The target is a thioesterase protein from Ralstonia solanacearum.

Target sequence: MSQPEHPAETVSLPAGKQPAVRVMPMPADANVHGDVFGGWIMAQVDIAGSIPAVVRANGRVATVAVNSFVFKQPVYVGDLVSFYASVAKTGRTSITVDVEVYAQRMGSNGRHETVKVTEATLTYVATDESRKPRMLPPL

Starting minibinder sequence: MSIEELLSFLSVEELKEILKNIDESMEKLRDEFGDDDSGGDIAKVAFKFLQKFKEQLEKRLEKEES

Co-folded model of the target and the binder:
């Protein structure tokens, strides 16, 4: 027909993977209707993406770009939101990370469901103690 | 350290690849949530972030090509 309207298309959380971040938004993270602010979601995505980036860099990283963002579903107060992050590729100083975001909630039919809410790709650069760029360590 | 300094250590190829991905993502957002503003706050925030980084990367590339 036209575009998907609602989270009737439920999924499962990625099997065998541990989320980098798992959090419930609070009312302060949302408007009066319980819609979670986009800025909150973006901040969590950045935090989540930095975790495998820090591991790969064996040290400090700084976010230099959000390469892409795909929105699938809104996020609401009361959702349990899970952020899965993995390194997609690396350059000399750069780390590109894919982030997938899932929400677990009570569905419109009164049953619990899991939906994919966001996909993002971010680029980080490894930095030293003086916050200057440094080369990634070898694998 | 400024974002411009961090970007100076990315290759021109990396900068162009990121810009291409940003352009593609912005185009998809525009197509999906175009005129009716149905994407709500999340789509607007995503577009703002993408636009912000696009501008920073474009400034960096202009310096390389000047």
């Amino acid at each position: 027909m036209s575009q998907p309207e609602h989270p009737a298309e439920t999924v499962s959380l990625p099997a065998g993977k541990q989320p980098a971040v798992r959090v419930m938004p609070m009312p302060a993270d949302a408007n009066v209707h319980g819609d979670v602010f986009g800025g909150w979601i973006m901040a969590q995505v950045d935090i989540a993406g930095s975790i495998p980036a820090v591991v790969r860099a064996n040290g400090r990283v700084a976010t230099v770009a959000v390469n892409s963002f795909v929105f699938k579903q809104p996020v609401y107060v009361g959702d349990l939101v899970s952020f899965y992050a993995s390194v997609a590729k690396t350059g000399r100083t750069s780390i590109t990370v894919d982030v997938e975001v899932y929400a677990q909630r009570m569905g419109s039919n009164g049953r619990h469901e899991t939906v994919k809410v966001t996909e993002a790709t971010l680029t980080y650069v490894a930095t030293d103690e003086s916050r200057k760029p440094r080369m990634l360590p070898p694998l | 350290m400024s974002i411009e300094e961090l970007l100076s250590f990315l290759s021109v190829e990396e900068l162009k690849e990121i810009l291409k991905n940003i352009d593609e993502s912005m185009e998809k957002l525009r197509d999906e949530f175009g005129d009716d503003d149905s994407g709500g706050d999340i789509a607007k925030v995503a577009f703002k972030f993408l636009q912000k980084f696009k501008e920073q990367l474009e400034k960096r590339l202009e310096k390389e090509e000047s």

All structures and binding effects described here were predicted by computer, not measured in a lab.

## Round 1: Positions 10, 42 and 45

The binder received three substitutions: L to N at position 10, I to S at position 42 and V to A at position 45. L10 had grazed the target's V64, S94 and V125, while I42 had packed against its G38, I41 and F71, and V45 against G38.

The trio was predicted to diminish binding sharply, and no reliable pose emerged. Each substitution removed hydrophobic surface, a plausible cost, though their effects could not be separated.

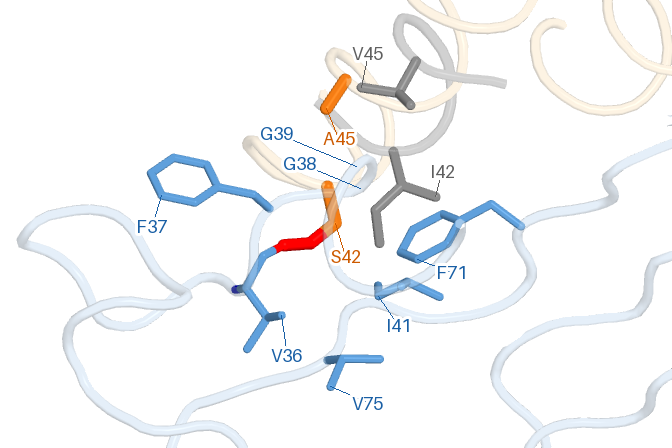
I to S at position 42 and V to A at position 45, near the target's G38, I41 and F71, with old side chains gray, new ones orange and target residues blue. Throughout, dashed lines are the polar contacts of just the one model drawn; a bond that most other predictions lack is treated as absent in the text.

## Round 2: Positions 39 and 42

Again from the starting design, the binder changed G to F at position 39 and I to D at position 42. Its loop residue G39 had made no lasting contact, whereas I42 had rested on the target's G38, I41 and F71.

Predicted binding diminished, leaving the pose uncertain. A charged aspartate would probably sit poorly on that nonpolar patch, although the phenylalanine may have contributed.

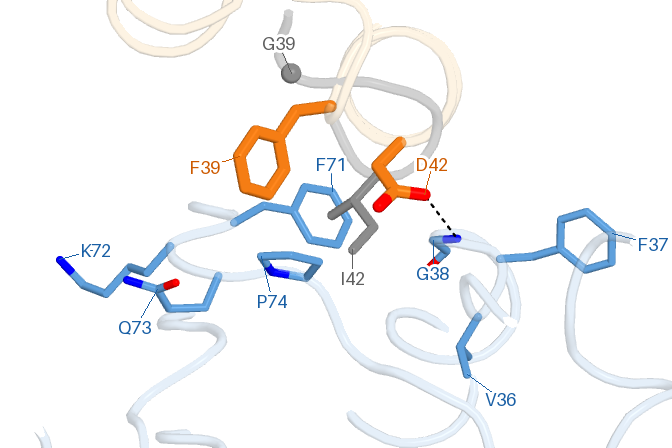
I to D at position 42 and G to F at position 39, near the target's F37, G38 and F71.

## Round 3: Position 21

The substitution was N to Y at position 21, in the binder's second helix, where the asparagine had leaned on the target's N67.

This was predicted to diminish binding, and the starting design stayed ahead. No dependable pose was found, but a bulky ring may suit N67 less well than a small amide.

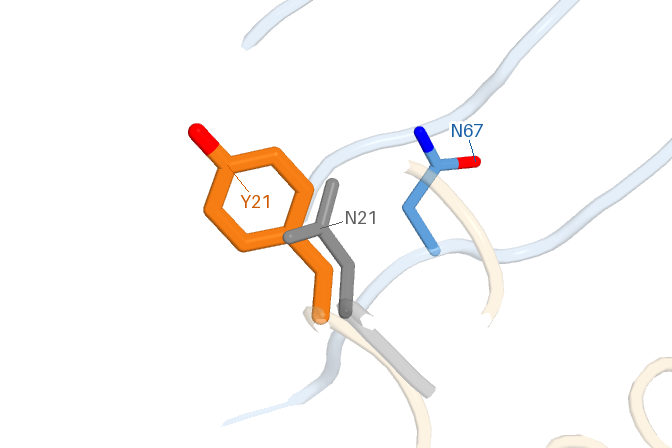
N to Y at position 21, beside the target's N67.

## Round 4: Positions 9 and 46

This round paired F to L at position 9 with A to I at position 46. The binder's F9 had packed against the target's P133, and A46 against F69.

Binding was predicted to diminish greatly, with no trustworthy pose. Branched isoleucine might have crowded F69, but the leucine could not be ruled out.

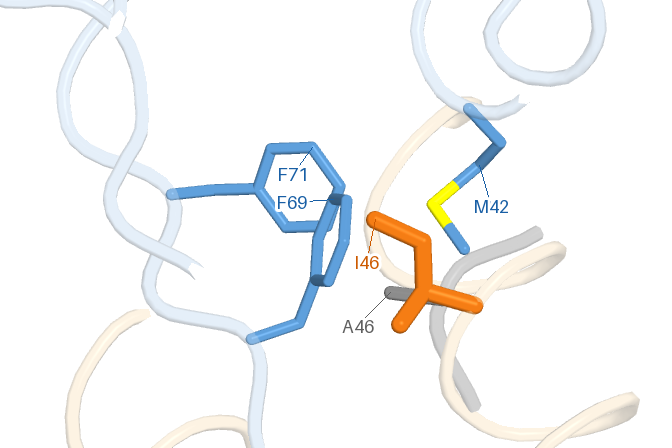
A to I at position 46, overlaid on the earlier pose near the target's M42, F69 and F71.

## Round 5: Positions 21 and 45

The binder changed N to Q at position 21 and V to Y at position 45. The old residues had touched the target's N67 and G38, respectively.

The pair was predicted to boost binding, making this the best design so far. Q21 kept the packing on N67 and added a hydrogen bond, perhaps thanks to its longer reach. Y45 lay across the target's G38 and G39, where the absence of side chains lets a partner approach the backbone. Either substitution could have supplied the gain.

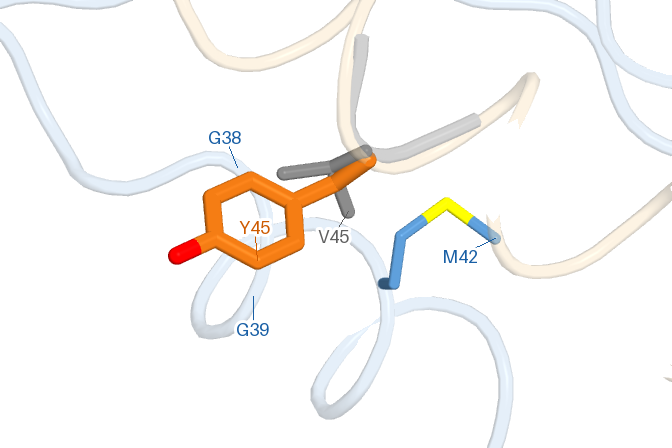
V to Y at position 45, near the target's G38, G39 and M42.

## Round 6: Position 39

With Q21 and Y45 carried forward, G to F at position 39 was tried alone. The binder's glycine had only brushed the target's F71.

Predicted binding was essentially unchanged, and the glycine stayed. F39 found no steady partner, which suggested that the aspartate had been the larger problem in round 2.

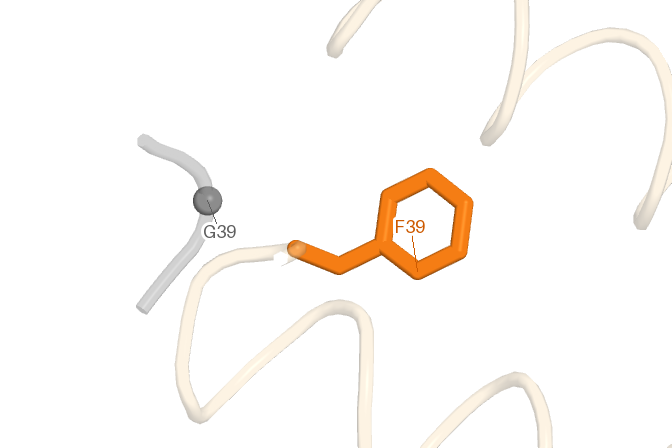
G to F at position 39, with the old binder overlaid on the new pose and no target residue close enough to draw.

## Round 7: Position 5

Next came E to D at position 5, in the binder's first helix. E5 had lightly touched the target's K132 and P133.

The substitution made little difference to predicted binding and was not kept. D5 grazed only P133, so shortening the side chain while keeping its charge apparently cost little at this marginal contact.

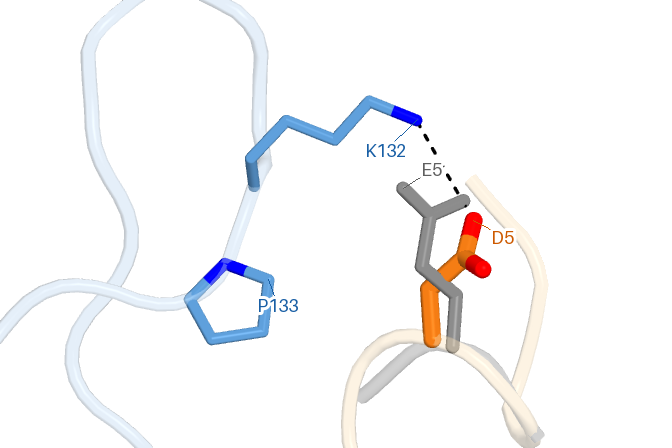
E to D at position 5, near the target's K132 and P133.

## Round 8: Positions 25, 46 and 49

This variant combined S to A at position 25, A to E at position 46 and F to T at position 49. The binder's S25 had packed on the target's S68 and hydrogen-bonded to the backbone of F69. A46 had touched F69, and F49 had covered M42.

Together they were predicted to diminish binding and were dropped. A25 kept S68 but lost the hydrogen bond, and T49 traded M42 for V66. E46 packed on F69, V70 and F71, bonding to the F71 backbone. Elsewhere, the binder's Y45 reached F69, and its F9 formed a backbone hydrogen bond to the target's T93. The new contacts apparently did not make up for what was lost.

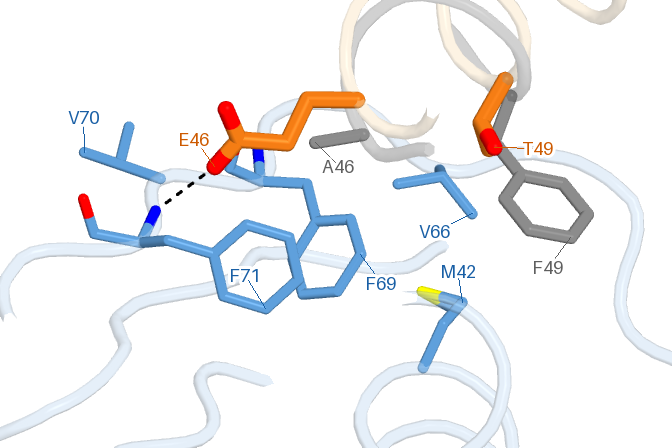
A to E at position 46 and F to T at position 49, near the target's M42, V66, F69 and F71.

## Round 9: Positions 25 and 49

Here the substitutions were S to H at position 25 and F to Y at position 49. The serine had met the target's S68 and F69 backbone, and the phenylalanine its M42.

The prediction was for greatly diminished binding, without a settled pose. Histidine may have been too large so near the target's backbone, or tyrosine's hydroxyl unwelcome beside nonpolar M42.

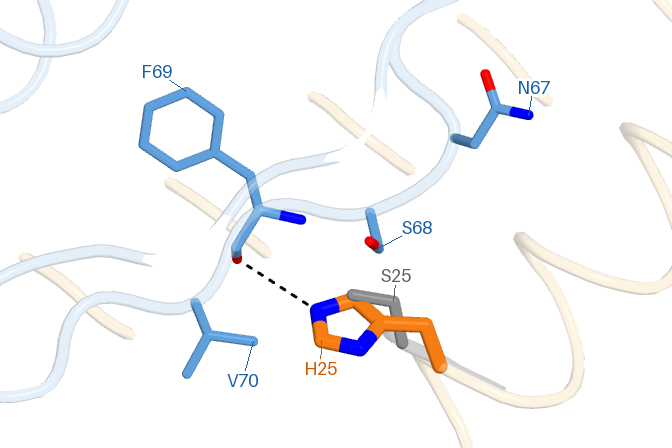
S to H at position 25, near the target's S68 and F69.

## Round 10: Position 9

The binder changed F to A at position 9, removing a ring that had rested on the target's P133.

This was predicted to boost binding, and it became the best design so far. A9 still touched P133, and now also packed on the target's T93 and made a backbone hydrogen bond to it. The smaller residue may have let the first helix settle closer, although that bond had also appeared with phenylalanine in round 8.

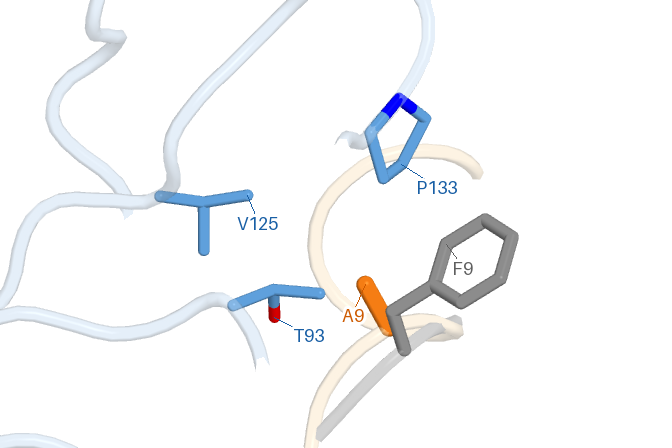
F to A at position 9, near the target's T93, V125 and P133.

## Round 11: Positions 10, 22 and 50

With A9 retained, this round introduced L to A at position 10, I to V at position 22 and L to F at position 50. The binder's L10 had skimmed the target's V64, S94 and V125. I22 had packed on N67 and shared a backbone hydrogen bond with it, while L50 had sat on V66 and S68.

Predicted binding diminished steeply, and no clear pose remained. Shrinking two hydrophobic residues and enlarging another may have spoiled the fit along the target's strands.

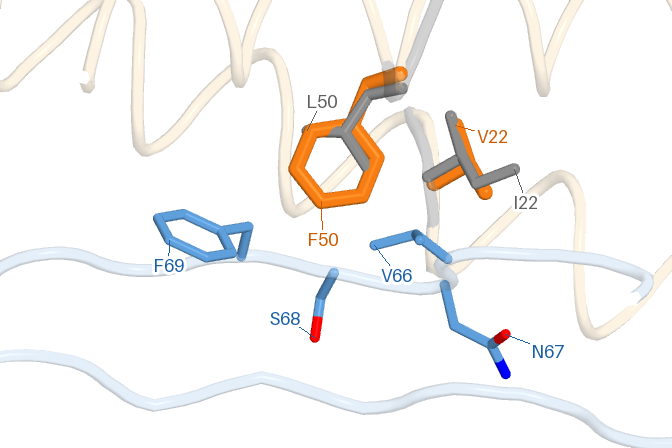
L to F at position 50 and I to V at position 22, overlaid on the earlier pose near the target's V66, N67 and S68.

## Round 12: Position 21

The substitution was Q to L at position 21, where the binder's glutamine had both packed on and hydrogen-bonded to the target's N67.

Leucine was predicted to diminish binding greatly, so Q21 remained. L21 still touched N67 but could not form the side-chain hydrogen bond. Taken with the tyrosine of round 3, this suggested a preference for an amide opposite the target's own.

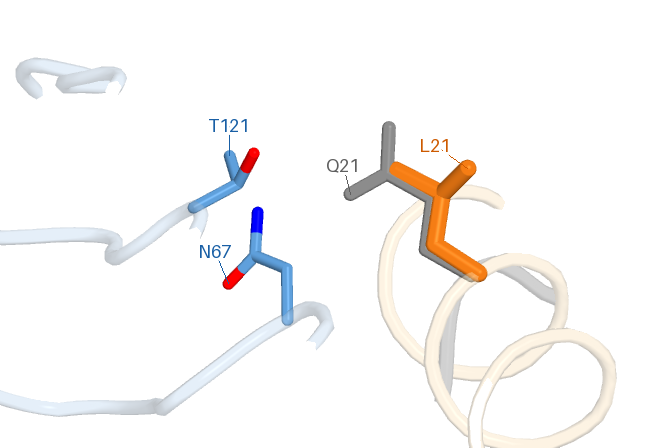
Q to L at position 21, near the target's N67 and T121.

## Round 13: Positions 1, 29 and 41

The binder took M to D at position 1, L to I at position 29 and D to L at position 41. M1 had packed on the target's R131, and L29 had grazed F69. D41 had touched F37 and hydrogen-bonded to the G38 backbone.

Predicted binding held about level, and none was adopted. D1 brushed the target's S130, R131 and K132, I29 still grazed F69, and L41 had no stable contact. The binder's L6 also lost the target's A62. Either the lost contacts mattered little, or placing an acid near basic residues offset them.

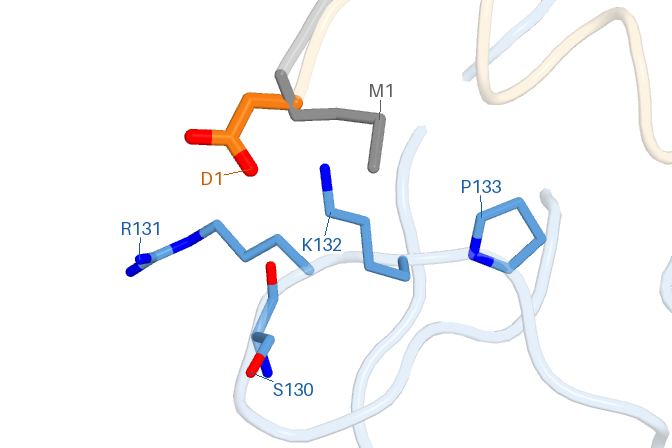
M to D at position 1, near the target's S130, R131 and K132.

## Round 14: Positions 3, 45 and 53

This round brought I to V at position 3, Y to S at position 45 and F to Y at position 53. The binder's I3 had packed on the target's V64, Y45 on G38 and G39, and F53 on V64, A65 and V66.

The combination was predicted to boost binding and became the best design so far. V3 no longer held a contact, while Y53 kept its predecessor's partners. S45 packed on G38 and hydrogen-bonded to the target's G39 backbone. A small hydroxyl may suit that exposed backbone, but no substitution could be credited alone.

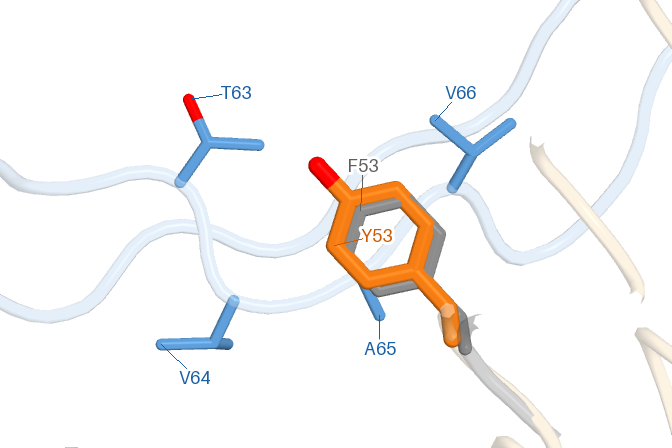
F to Y at position 53, near the target's V64, A65 and V66.

## Round 15: Position 2

On top of V3, S45 and Y53 came S to E at position 2. The binder's serine had no regular partner on the target.

Predicted binding stayed much the same, and S2 was kept. The glutamate found no partner either, which probably explained the indifference.

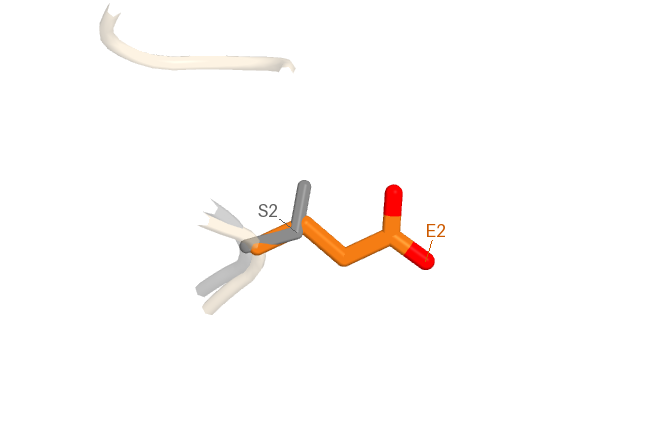
S to E at position 2, with no target residue close enough to draw.

## Round 16: Position 22

I to V at position 22 was now tried alone. The binder's isoleucine had packed against the target's N67, with a hydrogen bond joining their backbones.

Valine was predicted to diminish binding and was set aside. Both interactions survived, so the contacts did not explain the result. The missing methyl group may have loosened local packing.

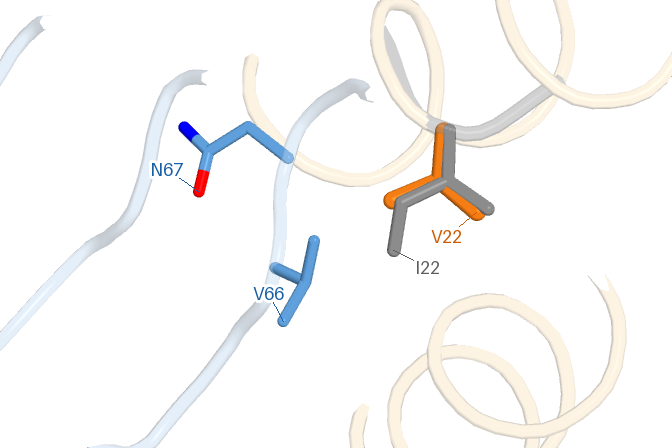
I to V at position 22, near the target's V66 and N67.

## Round 17: Positions 39 and 53

This variant joined G to F at position 39 with Y to H at position 53. The binder's G39 had grazed the target's F71, and Y53 had spanned V64, A65 and V66.

Predicted binding diminished, and neither was retained. F39 now packed on the target's F71, K72, Q73 and P74, but H53 held only V66. Elsewhere, the binder's S38 and F49 gained the target's D35 and V66, while its E5, L7 and F33 lost P133, V64 and F71, respectively. Since F39 had been neutral in round 6, the smaller, more polar histidine seemed the likelier cause.

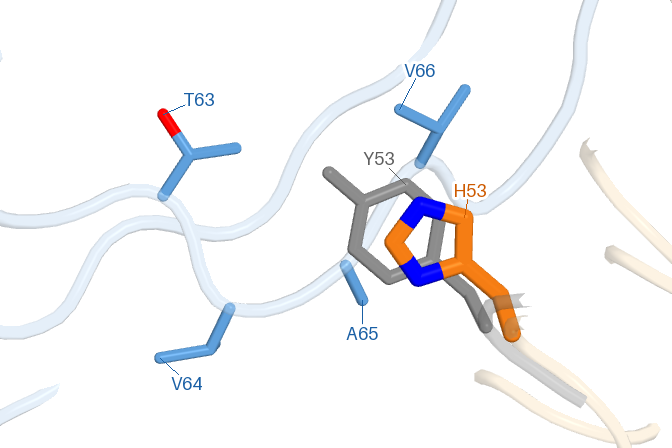
Y to H at position 53, near the target's V64, A65 and V66.

## Round 18: Position 10

The substitution was L to K at position 10, in the loop after the binder's first helix. L10 had packed against the target's V125.

Lysine was predicted to diminish binding severely, and no credible pose was found. A charge probably fitted poorly against nonpolar V125. The variants carrying asparagine or alanine here had also fared far worse, albeit with other substitutions.

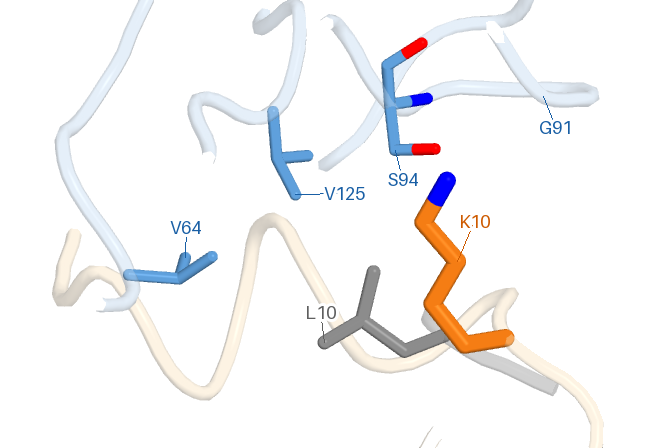
L to K at position 10, overlaid on the earlier pose near the target's V64, S94 and V125.

## What this target wants

The best design overall came from round 14. It differed from the start at V3, A9, Q21, S45 and Y53, had a confidently modelled interface, and was predicted to bind far better.

Final sequence: MSVEELLSALSVEELKEILKQIDESMEKLRDEFGDDDSGGDIAKSAFKFLQKYKEQLEKRLEKEES

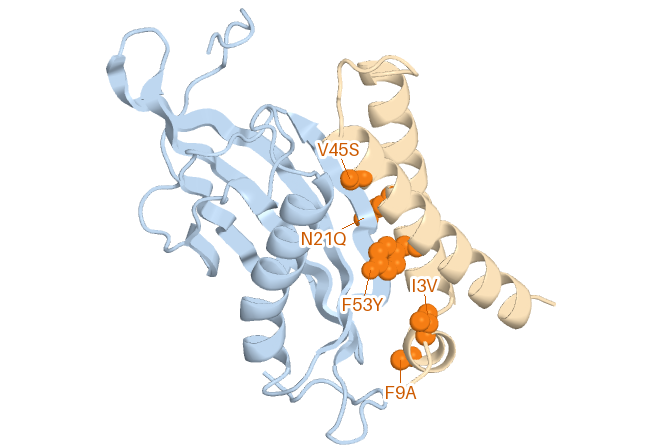
The final complex, with the target pale blue, the binder pale orange and side chains that differ from the start as orange spheres.

The predictions favored hydrophobic cover along the target's V64 to F71 stretch, supplied by the binder's L6, L7, F33, I42, A46, L50 and Y53, with F49 on the nearby M42. Single substitutions gave the clearest preferences: alanine at position 9 against the target's T93 and P133, leucine at position 10 against V125, and an amide at position 21 and isoleucine at position 22 against N67.

Combined substitutions pointed more tentatively to phenylalanine or tyrosine at position 53, a small residue at position 46, and serines at positions 25 and 45 to hydrogen-bond with the target's backbone at F69 and G39.

The predictions argued against charge at position 10, and probably at 42, against leucine or tyrosine at 21, and against shortening I22. The substitutions tried at binder positions 2, 5 and 39 changed little on their own, and extra contacts did not guarantee stronger predicted binding.